# Mutating an antibody Fv against a YgiT-type zinc finger

The target is a YgiT-type zinc finger from Cytophagales, possibly one domain of the protein: MNWPNDTLLETHVRYILDMNGQLYVFENVPARVNLTTDEQFFTPATVRRIQQIALSAKPPTQTIQVGLYEWGNAA

The starting Fv, numbered sequentially along each chain: VH: EVKLVESGEGLVKPGGSLKLSCAASGFTFSNSIMSWVRQTPEKRLDWVAYIKQDGSEKYYADTVKGRFTISRDNARNTLYLQMSSLKSEDTAMYYCTREPPSQTDKVFYVWGTGTTVTVSS VL: DIVMTQSQKFMSTSVGDRVSVTCKASQNINNKLAWYQQKSGQSPKVVIYSASNRLSGVPDRFTGSGSGTDFTLTISNVQSEDLAEYFCHQYYSDPTTFGGGTKLEIK

Modelled complex:
């Protein structure tokens, strides 16, 4: 019915980078996605570009709010 | 194994209602954009609706807008299509489909087995 | 809406032949085109996306080509299991639309 297990689809995904205590969110990053497992694979060139952008002085397109949760809170 | 299985087939009169379900397994359902695509008896494929991962955004083809409602239950790994005010033109095999995470890559890369809706007087 | 036209509704071929299925978009869609194969009694399945990208597991005798408005799915060394209907699909702009299909018959 569908193609065999572990078929990879070239697409775009959201990538989140935690670098030097700062979170960066990248939209529409090129990736290969395993259709069975949802594992995402990025080329070394893609990862290098992400890091270059994060280290640059370029302002972000926009900012978003994220929830911060402490693991281990007794409540 | 990644699977999508539709249910809710029916024969209804014009003006009637029907609810379709799609059971998903073998992947993390809440991470996927999901669509309904239908195939008419003439074999024409028509996109019907899609819903984003958390259910917050829903989009419909003009031909079904106001009559169909797409929804999802991420806890039960189920996609729904509530159809009302059914017309003979809605007669088709309805497929549940899985899209990539990005809206720029609207490829239907997993299809269910399909369920038949027949609208006839 | 972008109209996708598959001008040949039926095509006949023989095992071992090379066949090309064409698809024309009513406006430029860049490379945002997919090809689906549907065998009798089965759901469609994607074989080509982004005009020329083959999913892993799809035989390499399937190739996609074209950009802009004119697209082709070529099947070389046709096999009996390639008997199916083939649909093109644009995802450049909403609403996403499909061609009318081309049924490939094997003699």
């Amino acid at each position: 019915m569908n193609w065999p297990n572990d078929t990879l689809l070239e697409t775009h995904v959201r990538y989140i980078l935690d670098m030097n205590g700062q979170l960066y969110v990248f939209e529409n990053v090129p990736a290969r996605v395993n259709l069975t497992t949802d594992e995402q694979f990025f080329t070394p060139a893609t990862v290098r570009r992400i890091q270059q952008i994060a280290l640059s002085a370029k302002p972000p397109t926009q900012t978003i709010q994220v929830g911060l949760y402490e693991w281990g809170n007794a409540a | 194994e990644v699977k999508l299985v539709e249910s809710g087939e029916g024969l209804v009169k014009p003006g009637g209602s029907l609810k379709l379900s799609c059971a998903a397994s073998g992947f993390t359902f809440s991470n996927s954009i999901m669509s309904w695509v239908r195939q008419t008896p003439e074999k024409r494929l028509d996109w019907v609706a899609y819903i984003k991962q958390d259910g917050s955004e829903k989009y419909y083809a003009d031909t079904v807008k106001g009559r169909f409602t797409i929804s999802r239950d991420n806890a039960r790994n189920t996609l729904y299509l509530q159809m009302s005010s059914l017309k003979s033109e809605d007669t088709a095999m309805y497929y549940c489909t899985r899209e990539p995470p990005s809206q720029t890559d609207k490829v239907f890369y997993v299809w269910g087995t399909g369920t038949t809706v027949t609208v006839s007087s | 809406d972008i109209v996708m036209t598959q001008s040949q509704k039926f095509m006949s071929t023989s095992v071992g032949d090379r066949v090309s299925v064409t698809c024309k978009a009513s406006q430029n869609i860049n490379n945002k085109l997919a090809w689906y194969q549907q065998k009798s009694g089965q759901s469609p399945k994607v074989v080509i996306y982004s005009a020329s990208n083959r999913l892993s597991g799809v035989p390499d005798r399937f190739t996609g080509s074209g950009s802009g408005t004119d697209f082709t799915l070529t099947i070389s060394n046709v096999q009996s299991e390639d008997l199916a209907e083939y649909f093109c699909h644009q995802y450049y702009s909403d609403p996403t639309t499909f061609g009318g299909g081309t049924k490939l018959e094997i003699k």

The site combines target strand residues (Leu8 to Val13, Val29, Val33, Asp38, Gln40) with loop residues, including Trp3, Thr7, Arg14, Glu27, Asn28, Leu35 and Thr36. All structures and binding effects here are computed, and none is measured.

Each mutant is built on and compared with the best design so far, called the reference. At first that is the starting Fv, which the model cannot place reliably.

## 1. VH Pro101→Lys

This CDR-H3 mutation is predicted to strengthen binding greatly. A defined pose appears, with Lys101 resting against target Asp38. Their charges are complementary, though no salt bridge is modelled. Removing proline also frees the backbone, which may let the loop fit the site. This mutant becomes the reference.

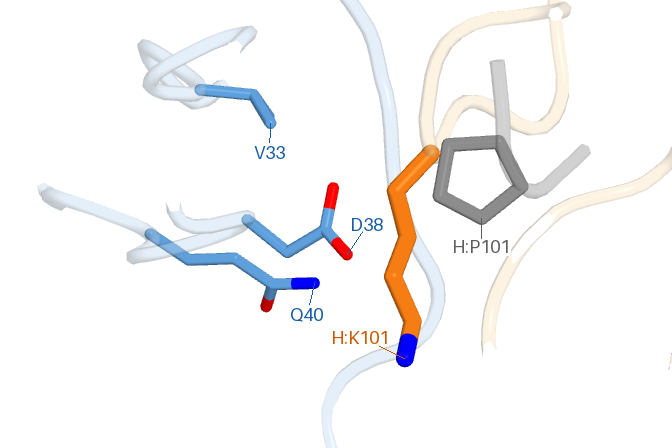
VH Pro101→Lys near target Val33, Asp38 and Gln40, with the old binder overlaid on the new pose (old side chain gray, new orange, target blue). Only one of the repeated predictions is pictured each time, with dashes for its possible hydrogen bonds; the text counts only contacts that most of the models share.

## 2. VH Gln103→Leu + VH Tyr109→Phe + VL Leu55→Arg

Predicted binding is sharply reduced, and the pose becomes uncertain. In the reference, VH Gln103 hydrogen-bonds to target Glu27 and the backbones of Arg14 and Asn28, which a leucine side chain cannot do. VH Tyr109 and VL Leu55 both lean on target Leu35, so the mutant also removes a hydroxyl and adds a charge beside that hydrophobic residue. Any of the three could be responsible.

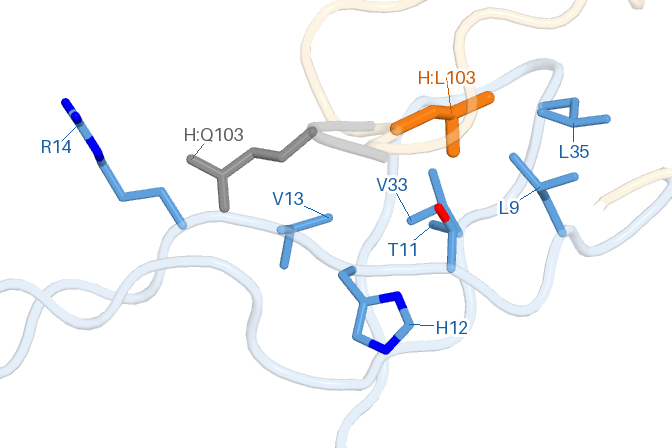
VH Gln103→Leu overlaid on the earlier pose, with target residues including His12, Val13 and Arg14.

## 3. VH Val107→Ile + VL Asn53→Arg + VL Ser56→Gln

Together these are predicted to boost binding. In CDR-L2, Asn53 only grazes target Glu10, whereas the longer, positive Arg53 forms a salt bridge with it. VL Gln56 keeps serine's hydrogen bond to the target Leu8 backbone and adds contact with Thr7, which VL Leu55 stops touching.

VH Ile107 just brushes target Leu9, and VH Arg98 gains a hydrogen bond to the target Thr36 backbone. The salt bridge is a plausible contributor, but no mutation is isolated. All three enter the reference.

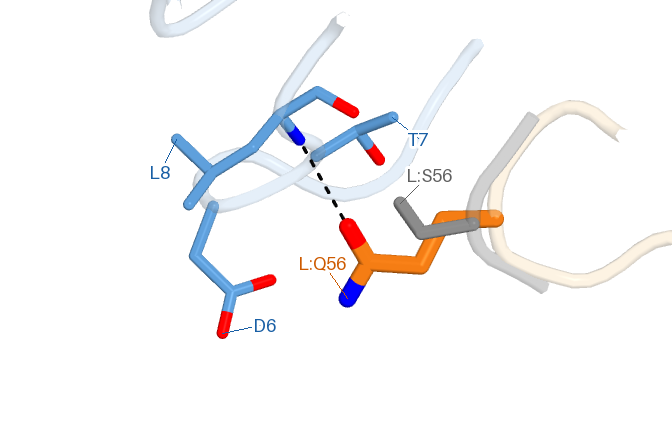
VL Ser56→Gln beside target Asp6, Thr7 and Leu8.

## 4. VH Lys101→Pro + VL Asn30→Gly + VL Gln56→Ser

By the model, this mutant is far less likely to bind, and it has no dependable pose. It gives up VH Lys101 against target Asp38 and VL Gln56 against target Thr7, while VL Asn30 has no stable contact to lose. Proline is the main suspect, since mutant 1 is well placed with VL Ser56.

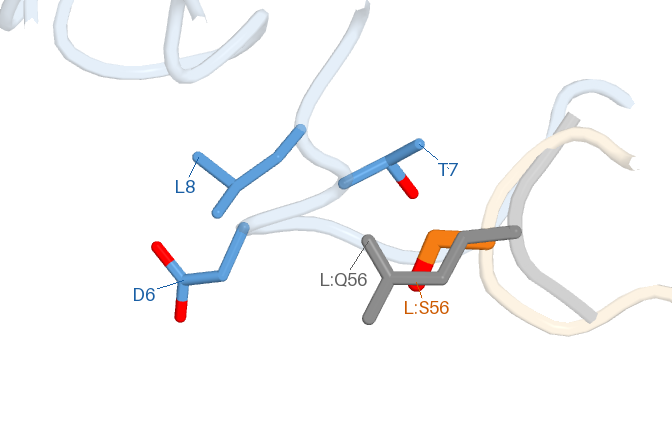
VL Gln56→Ser with target Asp6, Thr7 and Leu8.

## 5. VH Lys101→Val + VH Gln103→Leu

This pair is predicted to weaken binding. The pose survives, with Val101 still against target Asp38 and Leu103 keeping the backbone-to-backbone hydrogen bond with target His12. However, glutamine's bonds to target Arg14, Glu27 and Asn28 give way to simple packing. VH Arg98 also loses its bond to target Thr36, while VH Asn31 gains one to Asp38.

The lost polar contacts probably matter, although the two mutations cannot be separated. The reference stays.

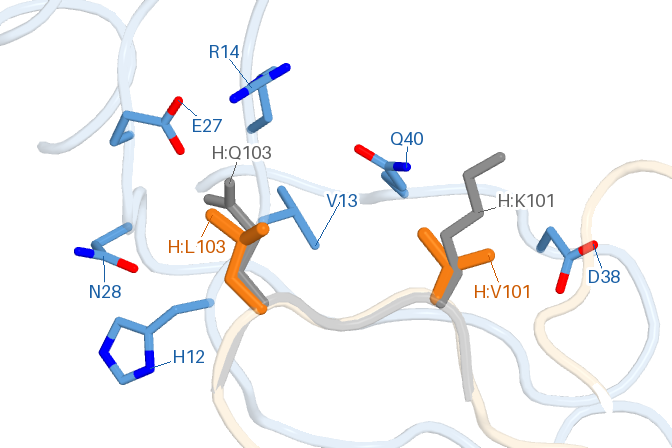
VH Lys101→Val + VH Gln103→Leu, with target residues including His12, Arg14, Glu27, Asn28 and Asp38.

## 6. VL Tyr92→Ser

Predicted binding is essentially unchanged. Neither residue at this CDR-L3 position makes lasting contact with the target, which probably explains why the ring is dispensable. Tyrosine is retained.

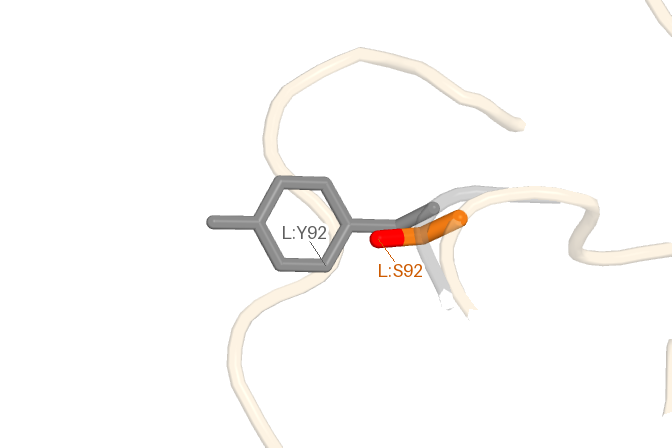
VL Tyr92→Ser, with no target residue close enough to draw.

## 7. VH Lys101→Pro + VL Gln56→Ser

These reversions are predicted to diminish binding severely. The model again fails to settle on a pose, so the glycine in mutant 4 is not needed for that effect. Since both lysine and valine at VH 101 permit a pose, proline's constrained backbone looks like the obstacle.

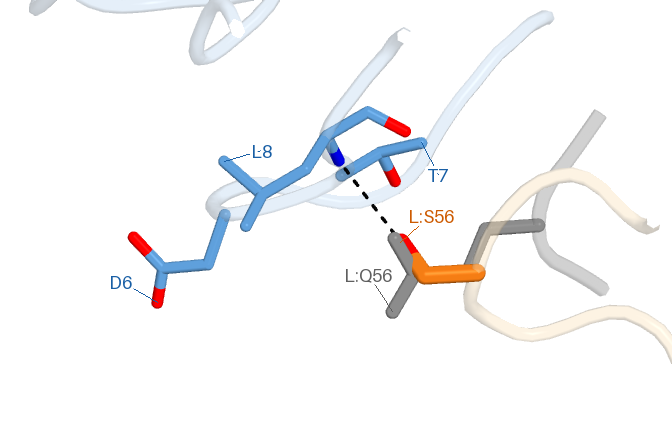
VL Gln56→Ser next to target Asp6, Thr7 and Leu8.

## 8. VH Thr104→Leu + VH Asp105→Tyr + VL Tyr49→Ala

Predicted binding is greatly reduced, with no clear placement. All three original residues grip one target strand: VH Thr104 hydrogen-bonds to Thr11 and His12, VH Asp105 bonds to Thr11, and VL Tyr49 covers Leu9 and Glu10 while bonding to the Glu10 backbone. Bulkier loop residues may disrupt this polar fit, and alanine cannot replace the ring.

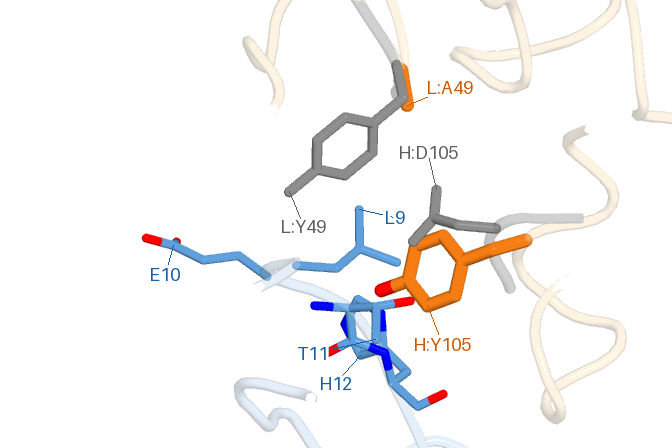
VH Asp105→Tyr + VL Tyr49→Ala overlaid on the earlier pose, along target Leu9 to His12.

## 9. VH Arg98→Trp + VH Asp105→Met

This mutant is much less likely to bind, by the model, which finds no convincing pose. Arg98 in the reference forms a salt bridge with target Asp38 and hydrogen-bonds to the backbones of Leu35 and Thr36. Neutral, rigid tryptophan is unlikely to reproduce that network, and methionine is a poor partner for the target Thr11 hydroxyl. Either loss could dominate.

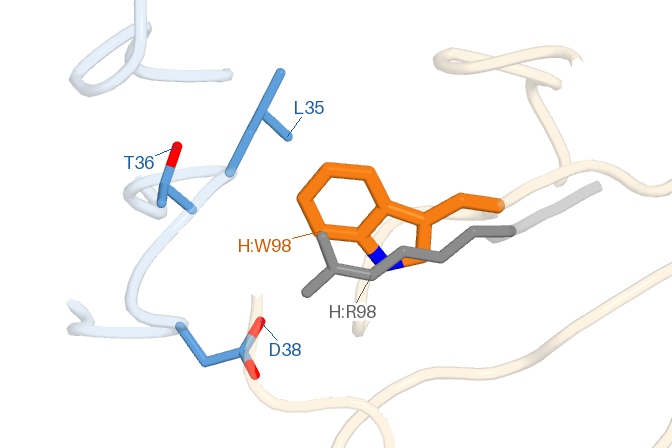
VH Arg98→Trp near target Leu35, Thr36 and Asp38.

## 10. VH Lys106→Asn + VH Val110→Met

Predicted binding is improved. Val110 makes no sustained contact, but the longer, flexible methionine reaches target Trp3 and Thr36. Methionine suits aromatic surfaces, so this packing is the likelier explanation. Position 106 stays out of steady contact, though an indirect effect is possible. Both mutations join the reference.

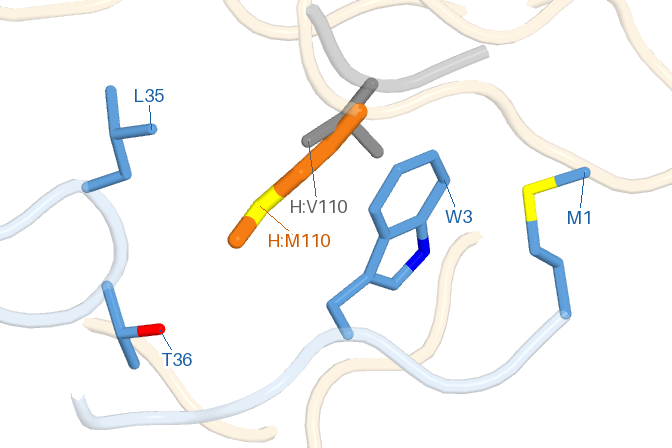
VH Val110→Met with target Met1, Trp3, Leu35 and Thr36.

## 11. VH Glu99→Tyr + VL Tyr92→Ser + VL Ser93→Asn

The trio leaves predicted binding about the same. None of these positions engages the target steadily before or after, even though VH 99 sits between contacting residues of CDR-H3. The mutations are not carried forward.

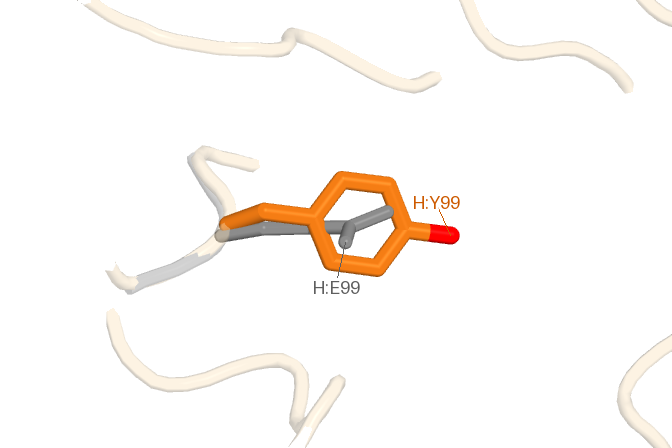
VH Glu99→Tyr, with no target residue within drawing range.

## 12. VL Tyr49→Asn

This framework mutation is predicted to weaken binding drastically, and a reliable pose is lost. Tyrosine lies against target Leu9 and hydrogen-bonds to the Glu10 backbone. Asparagine can also hydrogen-bond, but it probably lacks the reach and nonpolar surface for both jobs. The same reasoning fits alanine in mutant 8.

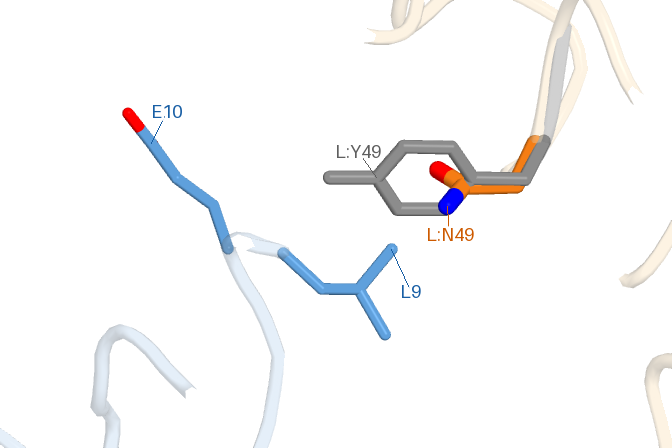
VL Tyr49→Asn overlaid on the earlier pose, beside target Leu9 and Glu10.

## 13. VH Arg98→Ile + VH Lys101→Pro + VH Thr104→Asn

The combination is predicted to diminish binding heavily, leaving the pose unresolved. Isoleucine cannot form arginine's salt bridge with target Asp38, and asparagine may not match threonine's geometry at target Thr11 and His12. Proline could account for the result alone, so this says little about the other two.

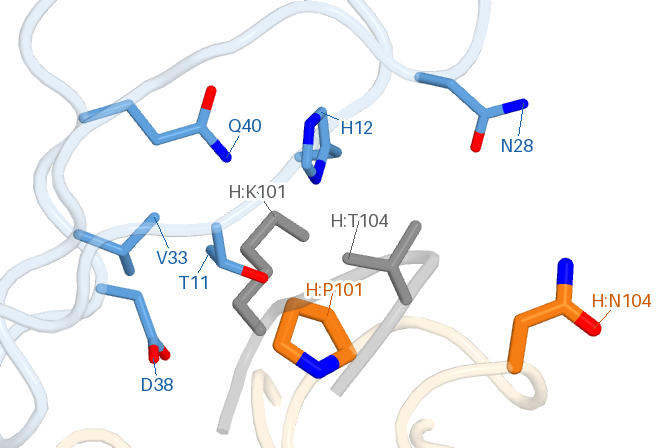
VH Lys101→Pro + VH Thr104→Asn overlaid on the earlier pose, with target residues including Thr11, His12 and Asp38.

## 14. VH Asn31→Ser

Predicted binding is effectively unchanged. Both small polar residues at this CDR-H1 position only skim target Asp38, so little seems to be at stake. The reference keeps asparagine.

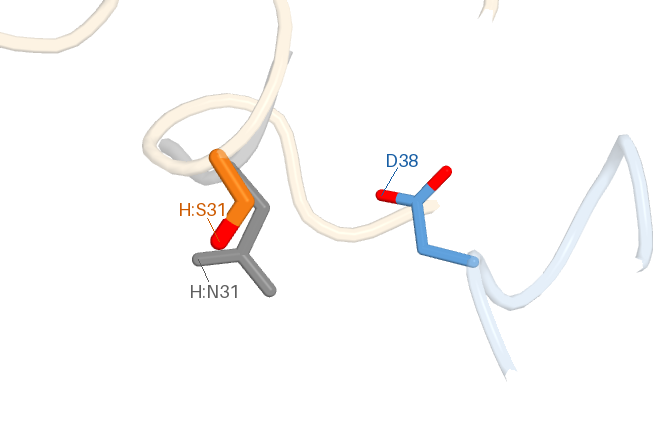
VH Asn31→Ser near target Asp38.

## 15. VL Ile29→Val + VL Ser93→Asn

By the model, this mutant is about as likely to bind as the reference. These CDR-L1 and CDR-L3 positions have no persistent target contact in either version, and neither mutation is kept.

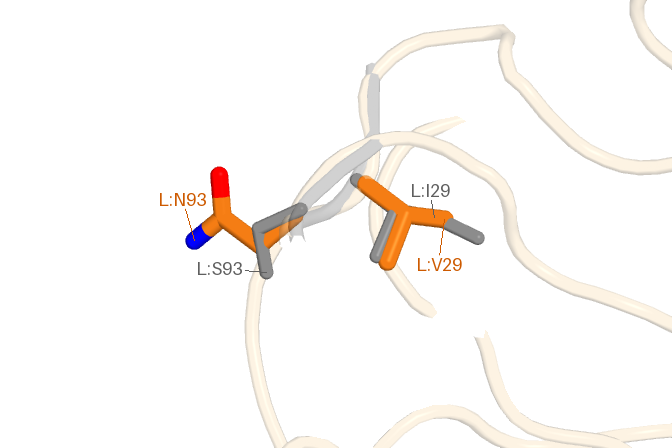
VL Ile29→Val + VL Ser93→Asn, with no target residue near enough to show.

## What the predictions favor

The best design is mutant 10, with a confidently modelled interface and much stronger predicted binding than the start. It carries VH Pro101→Lys + Lys106→Asn + Val107→Ile + Val110→Met and VL Asn53→Arg + Ser56→Gln.

Its sequence: VH: EVKLVESGEGLVKPGGSLKLSCAASGFTFSNSIMSWVRQTPEKRLDWVAYIKQDGSEKYYADTVKGRFTISRDNARNTLYLQMSSLKSEDTAMYYCTREPKSQTDNIFYMWGTGTTVTVSS VL: DIVMTQSQKFMSTSVGDRVSVTCKASQNINNKLAWYQQKSGQSPKVVIYSASRRLQGVPDRFTGSGSGTDFTLTISNVQSEDLAEYFCHQYYSDPTTFGGGTKLEIK

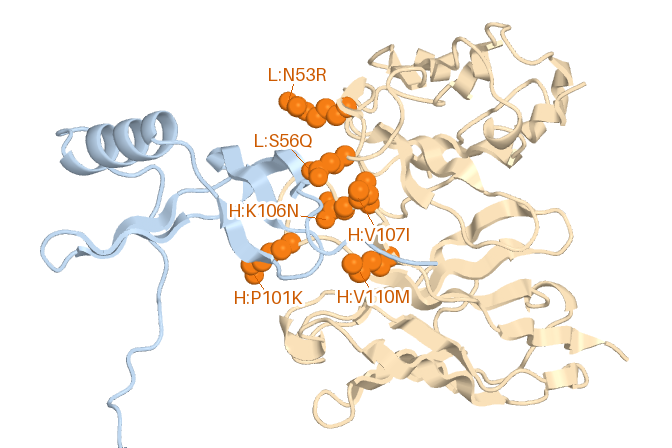
The final complex, with the target pale blue, the binder pale orange and the side chains that differ from the start as orange spheres.

CDR-H3 carries most of the modelled interface. The predictions favor VH Arg98 and Lys101 around target Asp38, and hydrogen-bonding side chains at VH Ser102, Gln103, Thr104 and Asp105 along target Thr11 to Arg14, with Gln103 also reaching Glu27 and Asn28. VH Pro100, Tyr109 and Met110 supply nonpolar surface for the patch of target Trp3, Leu9 and Leu35.

On VL, the model favors aromatic Tyr49 against target Leu9, positive Arg53 opposite Glu10, and polar Gln56 beside Thr7 and Leu8. Many of these preferences come from grouped mutations or contacts alone, while those for VH 101 and VL 49 have single-mutation support.

The predictions argue against proline at VH 101, shrinking VL Tyr49, and trading the polar contacts of CDR-H3 for hydrophobic bulk. The mutations tried at VH 31 and 99 and VL 29, 92 and 93 offer no predicted gain.